# Reading the interface between a minibinder and a DNA repair methyltransferase

A methionine in a loop near the start of the target chain gave this site its character: its flexible, nonpolar side chain met residues from all three helices of the starting binder. The target was methylated-DNA--[protein]-cysteine S-methyltransferase from Methanobacteriaceae, and the binder was a 72-residue minibinder. Binding was never measured; every structure and outcome here was a computational prediction.

Target sequence: MLQGHLRIGMMNLTPKKTPIGTIHILWQMKEKPIIFKVLLPGSLDNRLKMIKRAKLPSKSVKMENLALNLCSKFQRKVLSEVYKIPAGFVSTYGRIAGKLSTSPRSVARALATNPFPIIIPCHRIVRSDGSLGGYQAGKAMKKRLLESEGIKFNQNIIDKNRII

Starting binder sequence: SDEDKEAELEALAIVFLELIEDVKRSSGEGDEDADDAEEKVVEEFREFARENGLGDYAEEPVEELEAAAERN

Co-folded model of the target and the binder:
Amino acid sequence: MLQGHLRIGMMNLTPKKTPIGTIHILWQMKEKPIIFKVLLPGSLDNRLKMIKRAKLPSKSVKMENLALNLCSKFQRKVLSEVYKIPAGFVSTYGRIAGKLSTSPRSVARALATNPFPIIIPCHRIVRSDGSLGGYQAGKAMKKRLLESEGIKFNQNIIDKNRII
Amino acid sequence: SDEDKEAELEALAIVFLELIEDVKRSSGEGDEDADDAEEKVVEEFREFARENGLGDYAEEPVEELEAAAERN
């Protein structure tokens, strides 16, 4: 009997409470947990609800556990830069674009389709004037996430000293 | 059971279709880097099915994923 084979399951789904509601992390155990997608609140398709629920250790919810090989090389570069932005701060599409020698529009496109929201904090990228920009789950959820991280808004504009 | 595994594989194909569509939306038209990533998504699904002994059930979902990867 192949003991190691019996430990390798198909996909697993892990619900996690966040300030914007319950997200679901879709992952597979290989040598370590590999996360394929994070589903924002309200995006869990009924057909995915049959996937086995399993516990995912919190130490396994980080960059090295993401299936980044399924993203384009360019998207990986964008996501890697965004991962560095700590809670309580934001950066801009233009600043990320400058670091990668690309356009802000290309950065925005890559972030709009980020498979790993929350883990890779695409909500922390805003416009250069401190206004929000878009978000996969809408601007209201983006604002709520930023507020939960300590960002304050004055007339929907983020304080310049929080932009890094 | 085999019915449960088939249903799970079908549900997984939905996720992988979304991954392919996301790659397309993250890139401009004719982007070879995006085309490579789409092909990797299909191959990952194929490997997943094979690793779990579900290769026989994967033919139809793989055809759907391949069709999605070939669309502009």
């Amino acid at each position: 009997m192949l003991q190691g084979h019996l430990r390798i399951g198909m996909m697993n789904l892990t619900p996690k409470k966040t300030p914007i509601g319950t997200i679901h992390i879709l992952w597979q155990m290989k040598e370590k947990p590999i996360i394929f997608k994070v589903l924002l609140p309200g995006s869990l398709d009924n057909r995915l609800k049959m996937i086995k629920r399993a516990k995912l250790p919190s130490k396994s919810v980080k960059m090295e556990n993401l299936a980044l090989n399924l993203c384009s090389k360019f998207q990986r570069k964008v996501l890697s830069e965004v991962y560095k932005i700590p809670a309580g701060f934001v950066s801009t599409y233009g600043r990320i674009a400058g670091k990668l020698s690309t356009s802000p529009r290309s950065v925005a496109r890559a972030l709009a389709t980020n498979p790993f929201p929350i883990i890779i904090p695409c909500h922390r990228i805003v416009r250069s004037d401190g206004s929000l920009g878009g978000y996969q789950a809408g601007k209201a959820m983006k604002k709520r996430l930023l507020e939960s991280e300590g960002i304050k808004f004055n007339q929907n504009i983020i304080d310049k000293n929080r932009i890094i | 059971s085999d019915e449960d595994k088939e249903a799970e594989l079908e549900a997984l194909a939905i996720v992988f279709l979304e991954l392919i569509e996301d790659v397309k939306r993250s890139s401009g038209e004719g982007d070879e880097d995006a085309d490579d990533a789409e092909e990797k998504v299909v191959e990952e699904f194929r490997e997943f099915a094979r690793e779990n002994g579900l290769g026989d059930y994967a033919e139809e979902p793989v055809e759907e994923l391949e069709a999605a990867a070939e669309r502009n």

Each design was compared with its parent, the best binder up to that point. All replacements were made in the binder.

## Val15→Asn + Arg25→Lys

In helix 1, Val15 rested against target Leu26 and Leu48, while Arg25 grazed target Arg109 and Thr113. The predicted outcome for engagement of the target was a large loss. The variant could not be placed reliably. A polar amide facing leucines seemed a likelier cause than the conservative lysine, though neither replacement was tested alone.

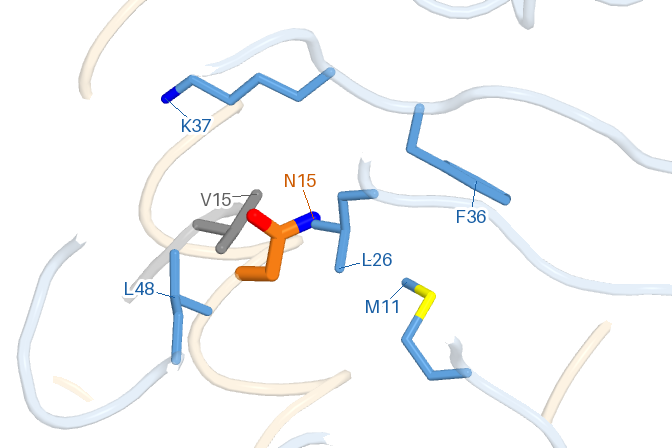
Val15→Asn near target Leu26 and Leu48, with the old side chain gray, the new one orange and target residues blue. In every panel, a dashed line is a polar contact in that particular model; only those that persist from model to model count as bonds in the text.

## Ala37→Asp

Ala37, in helix 2, lay against target Cys71. The computed verdict on aspartate was strongly detrimental. Asp37 met target Ser72 and hydrogen-bonded to the backbone of target Lys73, while binder Asp33 lost those same interactions. The added carboxylate may have displaced its like-charged neighbour.

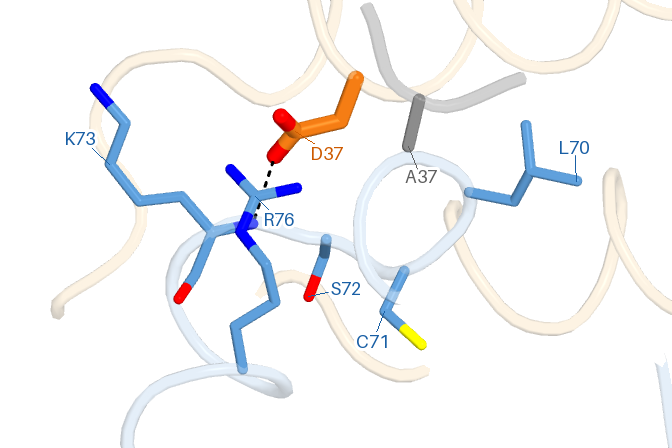
Ala37→Asp beside target Cys71, Ser72 and Lys73.

## Ala11→Ser + Glu18→Ala

On helix 1, Ala11 contacted target Ile51, and Glu18 only just reached target Lys37. With these replacements, predicted binding moved downward. Ser11 hydrogen-bonded to the backbone of target Arg47 and touched target Leu48, while Ala18 had no lasting partner. Either a hydroxyl in nonpolar surroundings or the removal of an acid near a lysine could have been responsible.

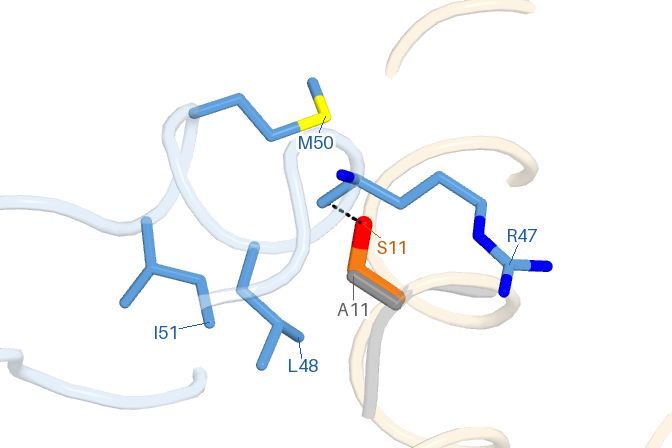
Ala11→Ser among target Arg47, Leu48 and Ile51.

## Leu19→Pro

Leu19, in helix 1, brushed target Phe36, Lys37, Leu70 and Pro115. Following the replacement, modelled binding was greatly reduced. No dependable complex emerged. Proline lacks the backbone amide hydrogen that a helix needs, so it probably distorted helix 1.

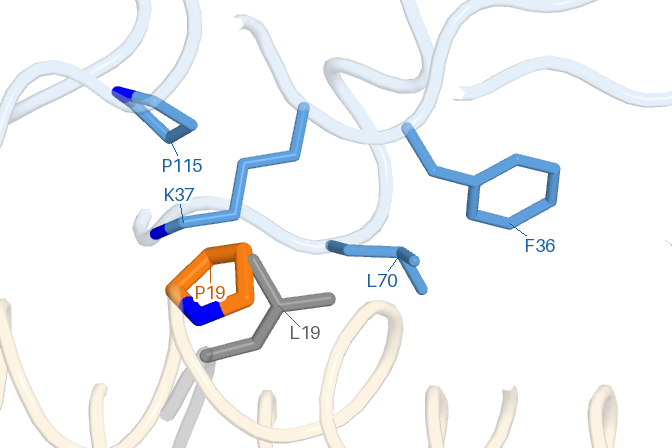
Leu19→Pro, overlaid on the parent's pose, near target Phe36, Lys37, Leu70 and Pro115.

## Leu19→Tyr + Glu44→Asn

Leu19 made only glancing contacts, whereas Glu44, in helix 2, formed a salt bridge with target Lys30 and leaned on target Phe36 and Leu70. The variant's predicted affinity decreased. Tyr19 settled against target Phe36, Leu70 and Pro115, but Asn44 kept only a faint contact with that leucine. Losing the glutamate may have outweighed the added packing, or tyrosine itself may have fitted poorly.

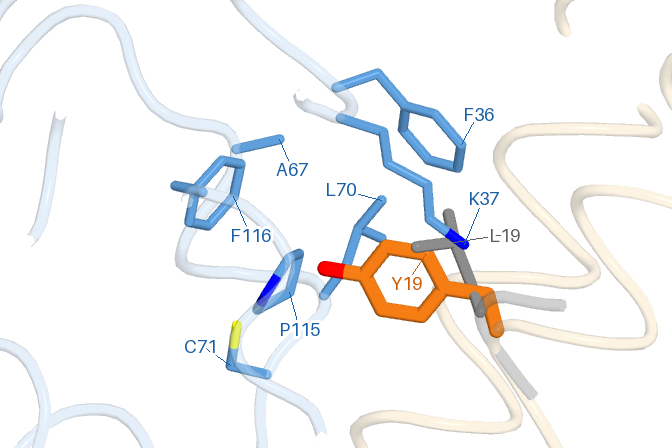
Leu19→Tyr with target Phe36, Leu70 and Pro115.

## Glu10→Leu

Glu10, in helix 1, had no consistent partner on the target. The modelled outcome of leucine there was a loss of binding. Leu10 found no partner either, although contacts appeared elsewhere, including binder Arg25 against target Thr113. The contacts did not explain the decline.

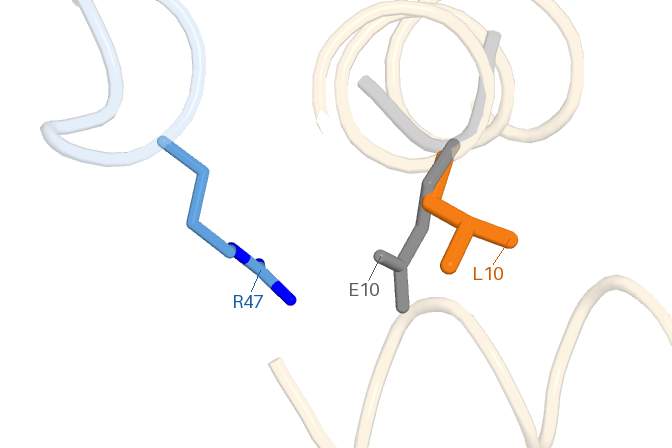
Glu10→Leu with target Arg47.

## Phe16→Glu

The ring of Phe16, in helix 1, lay against target Met11 and Phe36. The prediction judged glutamate detrimental. Glu16 held no stable contact, and binder Glu44 also lost its packing against target Phe36. A carboxylate was probably a poor substitute for an aromatic ring on this nonpolar patch.

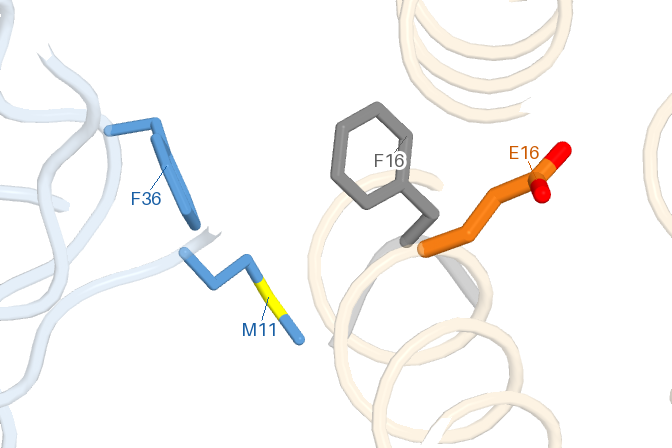
Phe16→Glu beside target Met11 and Phe36.

## Asp33→Asn + Glu44→Asp

Asp33, in helix 2, sat against target Ser72 and Lys73 and hydrogen-bonded to the target backbone at Lys73 and Phe74. Glu44 reached target Lys30, Phe36 and Leu70. The direction of predicted binding was sharply downward, and the binder's position became uncertain. Although both replacements looked conservative, one removed a charge suited to backbone amides and the other shortened a salt-bridging side chain. Either could have mattered.

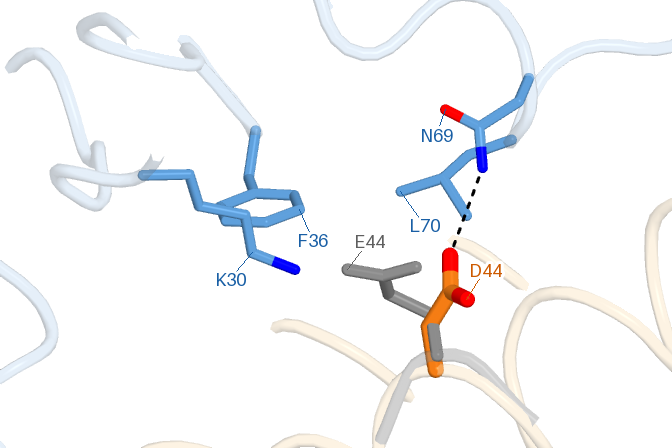
Glu44→Asp near target Lys30, Phe36 and Leu70.

## Gly28→Asp + Asp31→Glu

Gly28, in the loop after helix 1, skimmed target Arg109, and Asp31, in helix 2, had no regular target contact. Following these replacements, predicted binding was enhanced, and this design became the parent. Asp28 still only skimmed the arginine, and Glu31 remained unpartnered. A less flexible loop or attraction to the nearby positive charge might have helped, but the contacts gave no clear explanation.

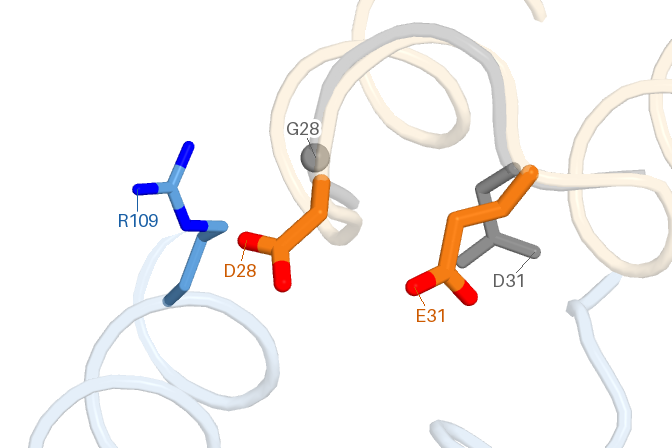
Gly28→Asp + Asp31→Glu with target Arg109.

## Leu12→Ile + Phe48→Tyr

Leu12, in helix 1, nestled among target Met11, Leu26 and Ile51, while Phe48, in helix 2, covered target Met10, Met11 and Gln28. The variant's computed affinity increased, and both replacements were carried forward. Each new residue kept those partners, and Tyr48 added a hydrogen bond to the backbone of target Met11. That bond was a plausible contributor, but so was the different shape of isoleucine.

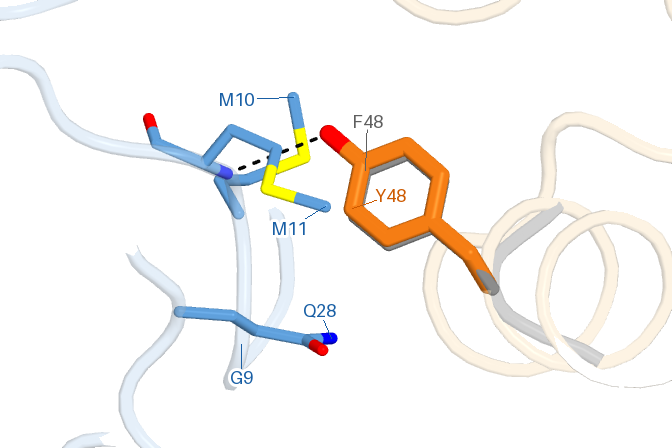
Phe48→Tyr against target Met10, Met11 and Gln28.

## Leu19→Met

Leu19 still sat loosely beside target Phe36, Lys37, Leu70 and Pro115. The predicted outcome for engagement of the target was an improvement, so Met19 joined the parent. It made firmer contact with target Phe36, and binder Glu51 gained a salt bridge to target Lys30, although binder Val15 and Ala37 gave up some packing. Unbranched, flexible methionine probably reached the ring more easily than leucine while remaining comfortable in a helix.

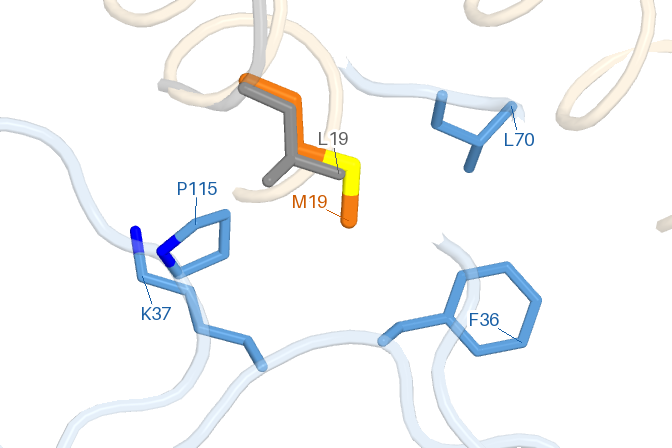
Leu19→Met near target Phe36, Lys37, Leu70 and Pro115.

## Ile12→Leu + Glu44→Pro

Ile12 touched target Met11, Leu26 and Ile51, and Glu44 retained its salt bridge to target Lys30 and its nearby packing. The computed verdict was severely detrimental, with no trustworthy placement of the binder. Because earlier parents had accommodated Leu12, suspicion fell on proline, which removed the acid and could have kinked helix 2.

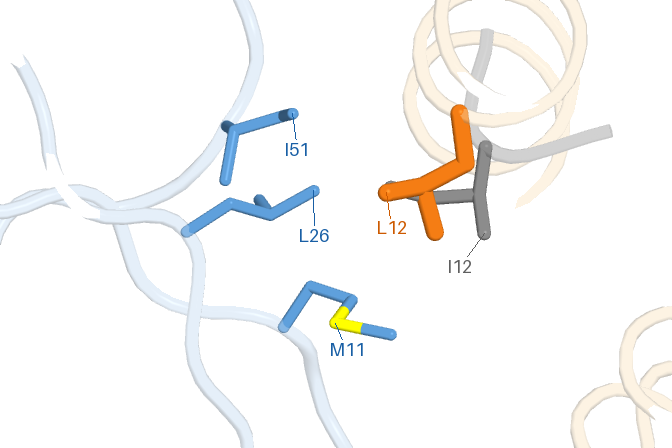
Ile12→Leu among target Met11, Leu26 and Ile51.

## Glu29→Asp + Asn52→Tyr

From the binder's loop, Glu29 lay against target Phe74 and Ser106 and hydrogen-bonded to target Thr102 and Ser106. Asn52, in helix 2, touched target Met10 and hydrogen-bonded to the target backbone at Gly9 and Met10. Expected binding moved downward. Asp29 held no steady contact, and Tyr52 kept the packing without the hydrogen bonds. The shorter acid probably fell out of reach, and tyrosine could not imitate the amide; their separate costs were unknown.

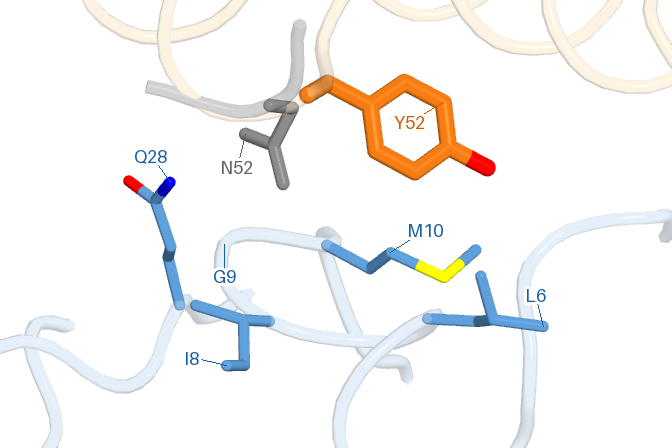
Asn52→Tyr beside target Gly9 and Met10.

## Glu44→Val + Asn52→Gln

Along helix 2, Glu44 engaged target Lys30, Phe36 and Leu70, and Asn52 held the target backbone at Gly9 and Met10. Following the replacements, modelled binding was reduced. Val44 retained only target Phe36, while Gln52 kept the bond to target Gly9 but merely touched target Met10. The missing salt bridge and the longer amide side chain were both plausible causes.

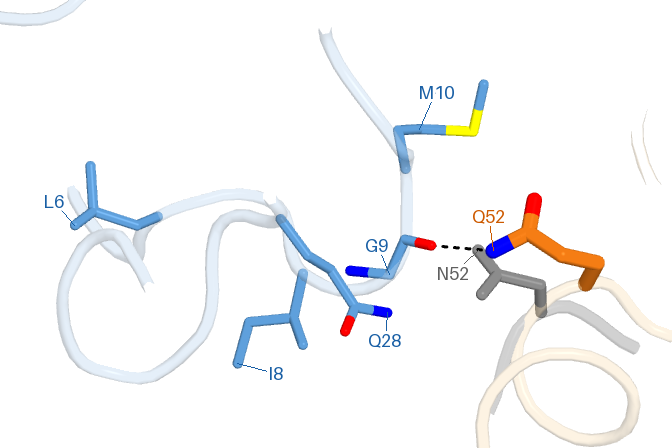
Asn52→Gln near target Gly9, Met10 and Gln28.

## Lys24→Val

Lys24, in helix 1, made no persistent contact with the target. The variant's predicted affinity decreased. Val24 made none either, but the backbone hydrogen bond between binder Ser26 and target Ala110 disappeared, as did the salt bridge from binder Glu51. Valine's low helix propensity might have acted indirectly, since no direct contact accounted for the result.

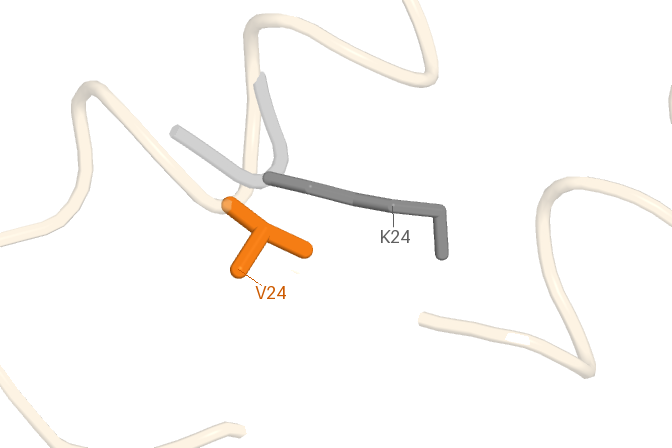
Lys24→Val, with no target residue close enough to be drawn.

## Ala37→Thr

In this parent, Ala37 lightly touched target Leu70, Cys71 and Ser72. The computed verdict on threonine was essentially inconsequential, and alanine stayed. Thr37 pressed more closely on those residues, but binder Ser26 and Asp33 lost hydrogen bonds to target Ala110 and Phe74, respectively. The position seemed to accept a small neutral side chain more readily than the aspartate tried earlier.

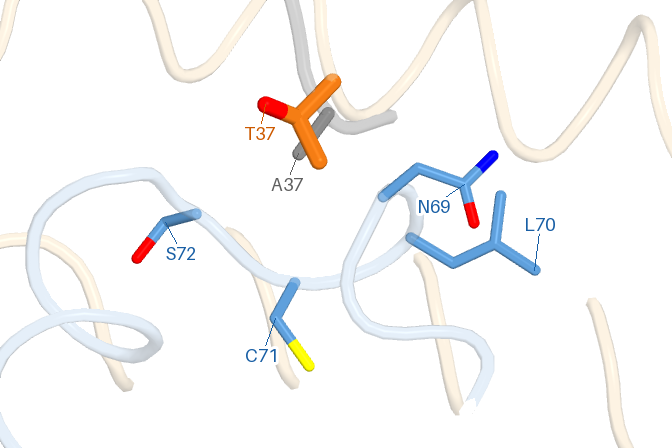
Ala37→Thr beside target Leu70, Cys71 and Ser72.

## Glu18→Asp + Tyr48→Leu

Glu18 now formed a salt bridge with target Lys37, and Tyr48 covered target Met10, Met11 and Gln28 while bonding to the target backbone. Predicted binding showed no clear movement, so the parent was retained. Asp18 lost the bridge, and Leu48 kept only the methionine contacts. New packing, including binder Leu9 on target Met10, may have compensated. The tyrosine's hydrogen bond thus appeared dispensable in this combination.

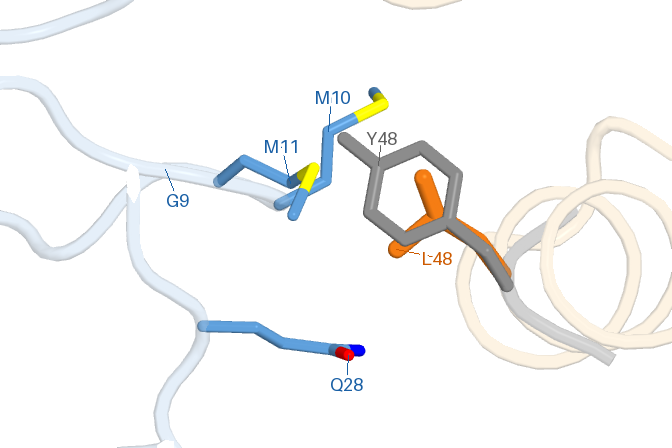
Tyr48→Leu with target Met10, Met11 and Gln28.

## Phe16→Leu + Asp22→Ile

On helix 1, Phe16 contacted target Met11 and Phe36, while Asp22 formed a salt bridge with target Lys37 and touched target Thr113. Following the replacements, computed binding was greatly reduced. Leu16 had no stable partner, and Ile22 kept only the threonine. Together with Phe16→Glu, this suggested that position 16 needed the ring's size, although isoleucine could have added to the loss.

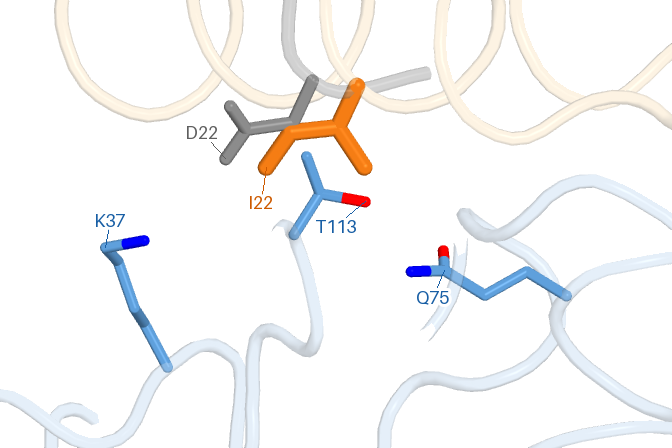
Asp22→Ile near target Lys37, Gln75 and Thr113.

## Asp22→Met + Lys40→Gln

Asp22 paired with target Lys37 and touched target Thr113, while Lys40, in helix 2, sat near the like charge of target Arg76. The variant's predicted affinity was roughly maintained, and neither replacement was kept. Met22 preserved the threonine contact without the salt bridge, and Gln40 grazed target Asn69 and Leu70. Relief of repulsion may have offset the lost bridge, or neither interaction mattered much.

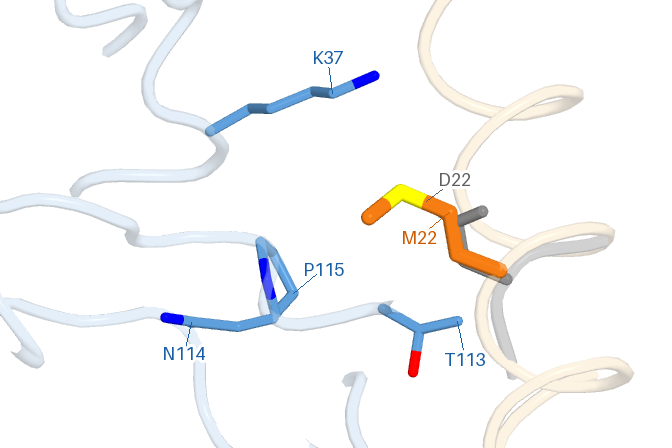
Asp22→Met beside target Lys37 and Thr113.

## The final design

The best design overall came from the Leu19→Met step and carried Leu12→Ile + Leu19→Met + Gly28→Asp + Asp31→Glu + Phe48→Tyr. Its predicted binding was far better than that of the starting binder, and its interface was modelled with confidence.

Final binder sequence: SDEDKEAELEAIAIVFLEMIEDVKRSSDEGEEDADDAEEKVVEEFREYARENGLGDYAEEPVEELEAAAERN

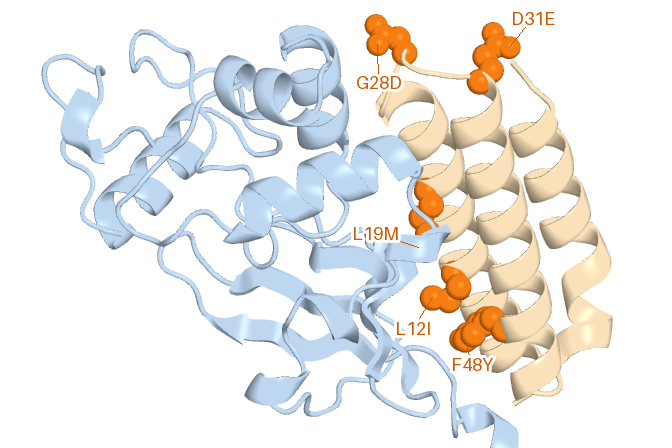
The whole final complex, with the target pale blue, the binder pale orange and side chains that differ from the start as orange spheres.

## What the target wanted from a binder

The predictions favored a nonpolar face on binder helix 1, laid across target Met11, Leu26, Phe36, Leu48 and Ile51. Single replacements supported phenylalanine at position 16 and flexible methionine at 19. Support for small Ala11 and branched Ile12 and Val15 came only from paired replacements.

On helix 2, they favored a sizeable side chain at 48, such as tyrosine or leucine, over target Met10 and Met11, and a small neutral one at 37. The favored polar residues seemed to depend on reach and hydrogen-bonding chemistry: Glu44 for target Lys30, Asn52 and Asp33 for target loop backbones, and Glu29 in the binder's loop for target Thr102 and Ser106. None of these polar positions was tested alone, and Asp28 and Glu31 were likewise favored only as a pair. The salt bridges from binder positions 18 and 22 looked more negotiable.

The predictions disfavored proline within the interface helices, polar groups on the nonpolar face and aspartate at 37. They also disfavored the nonpolar replacements tried at binder Glu10 and Lys24, even though neither residue was in steady contact with the target.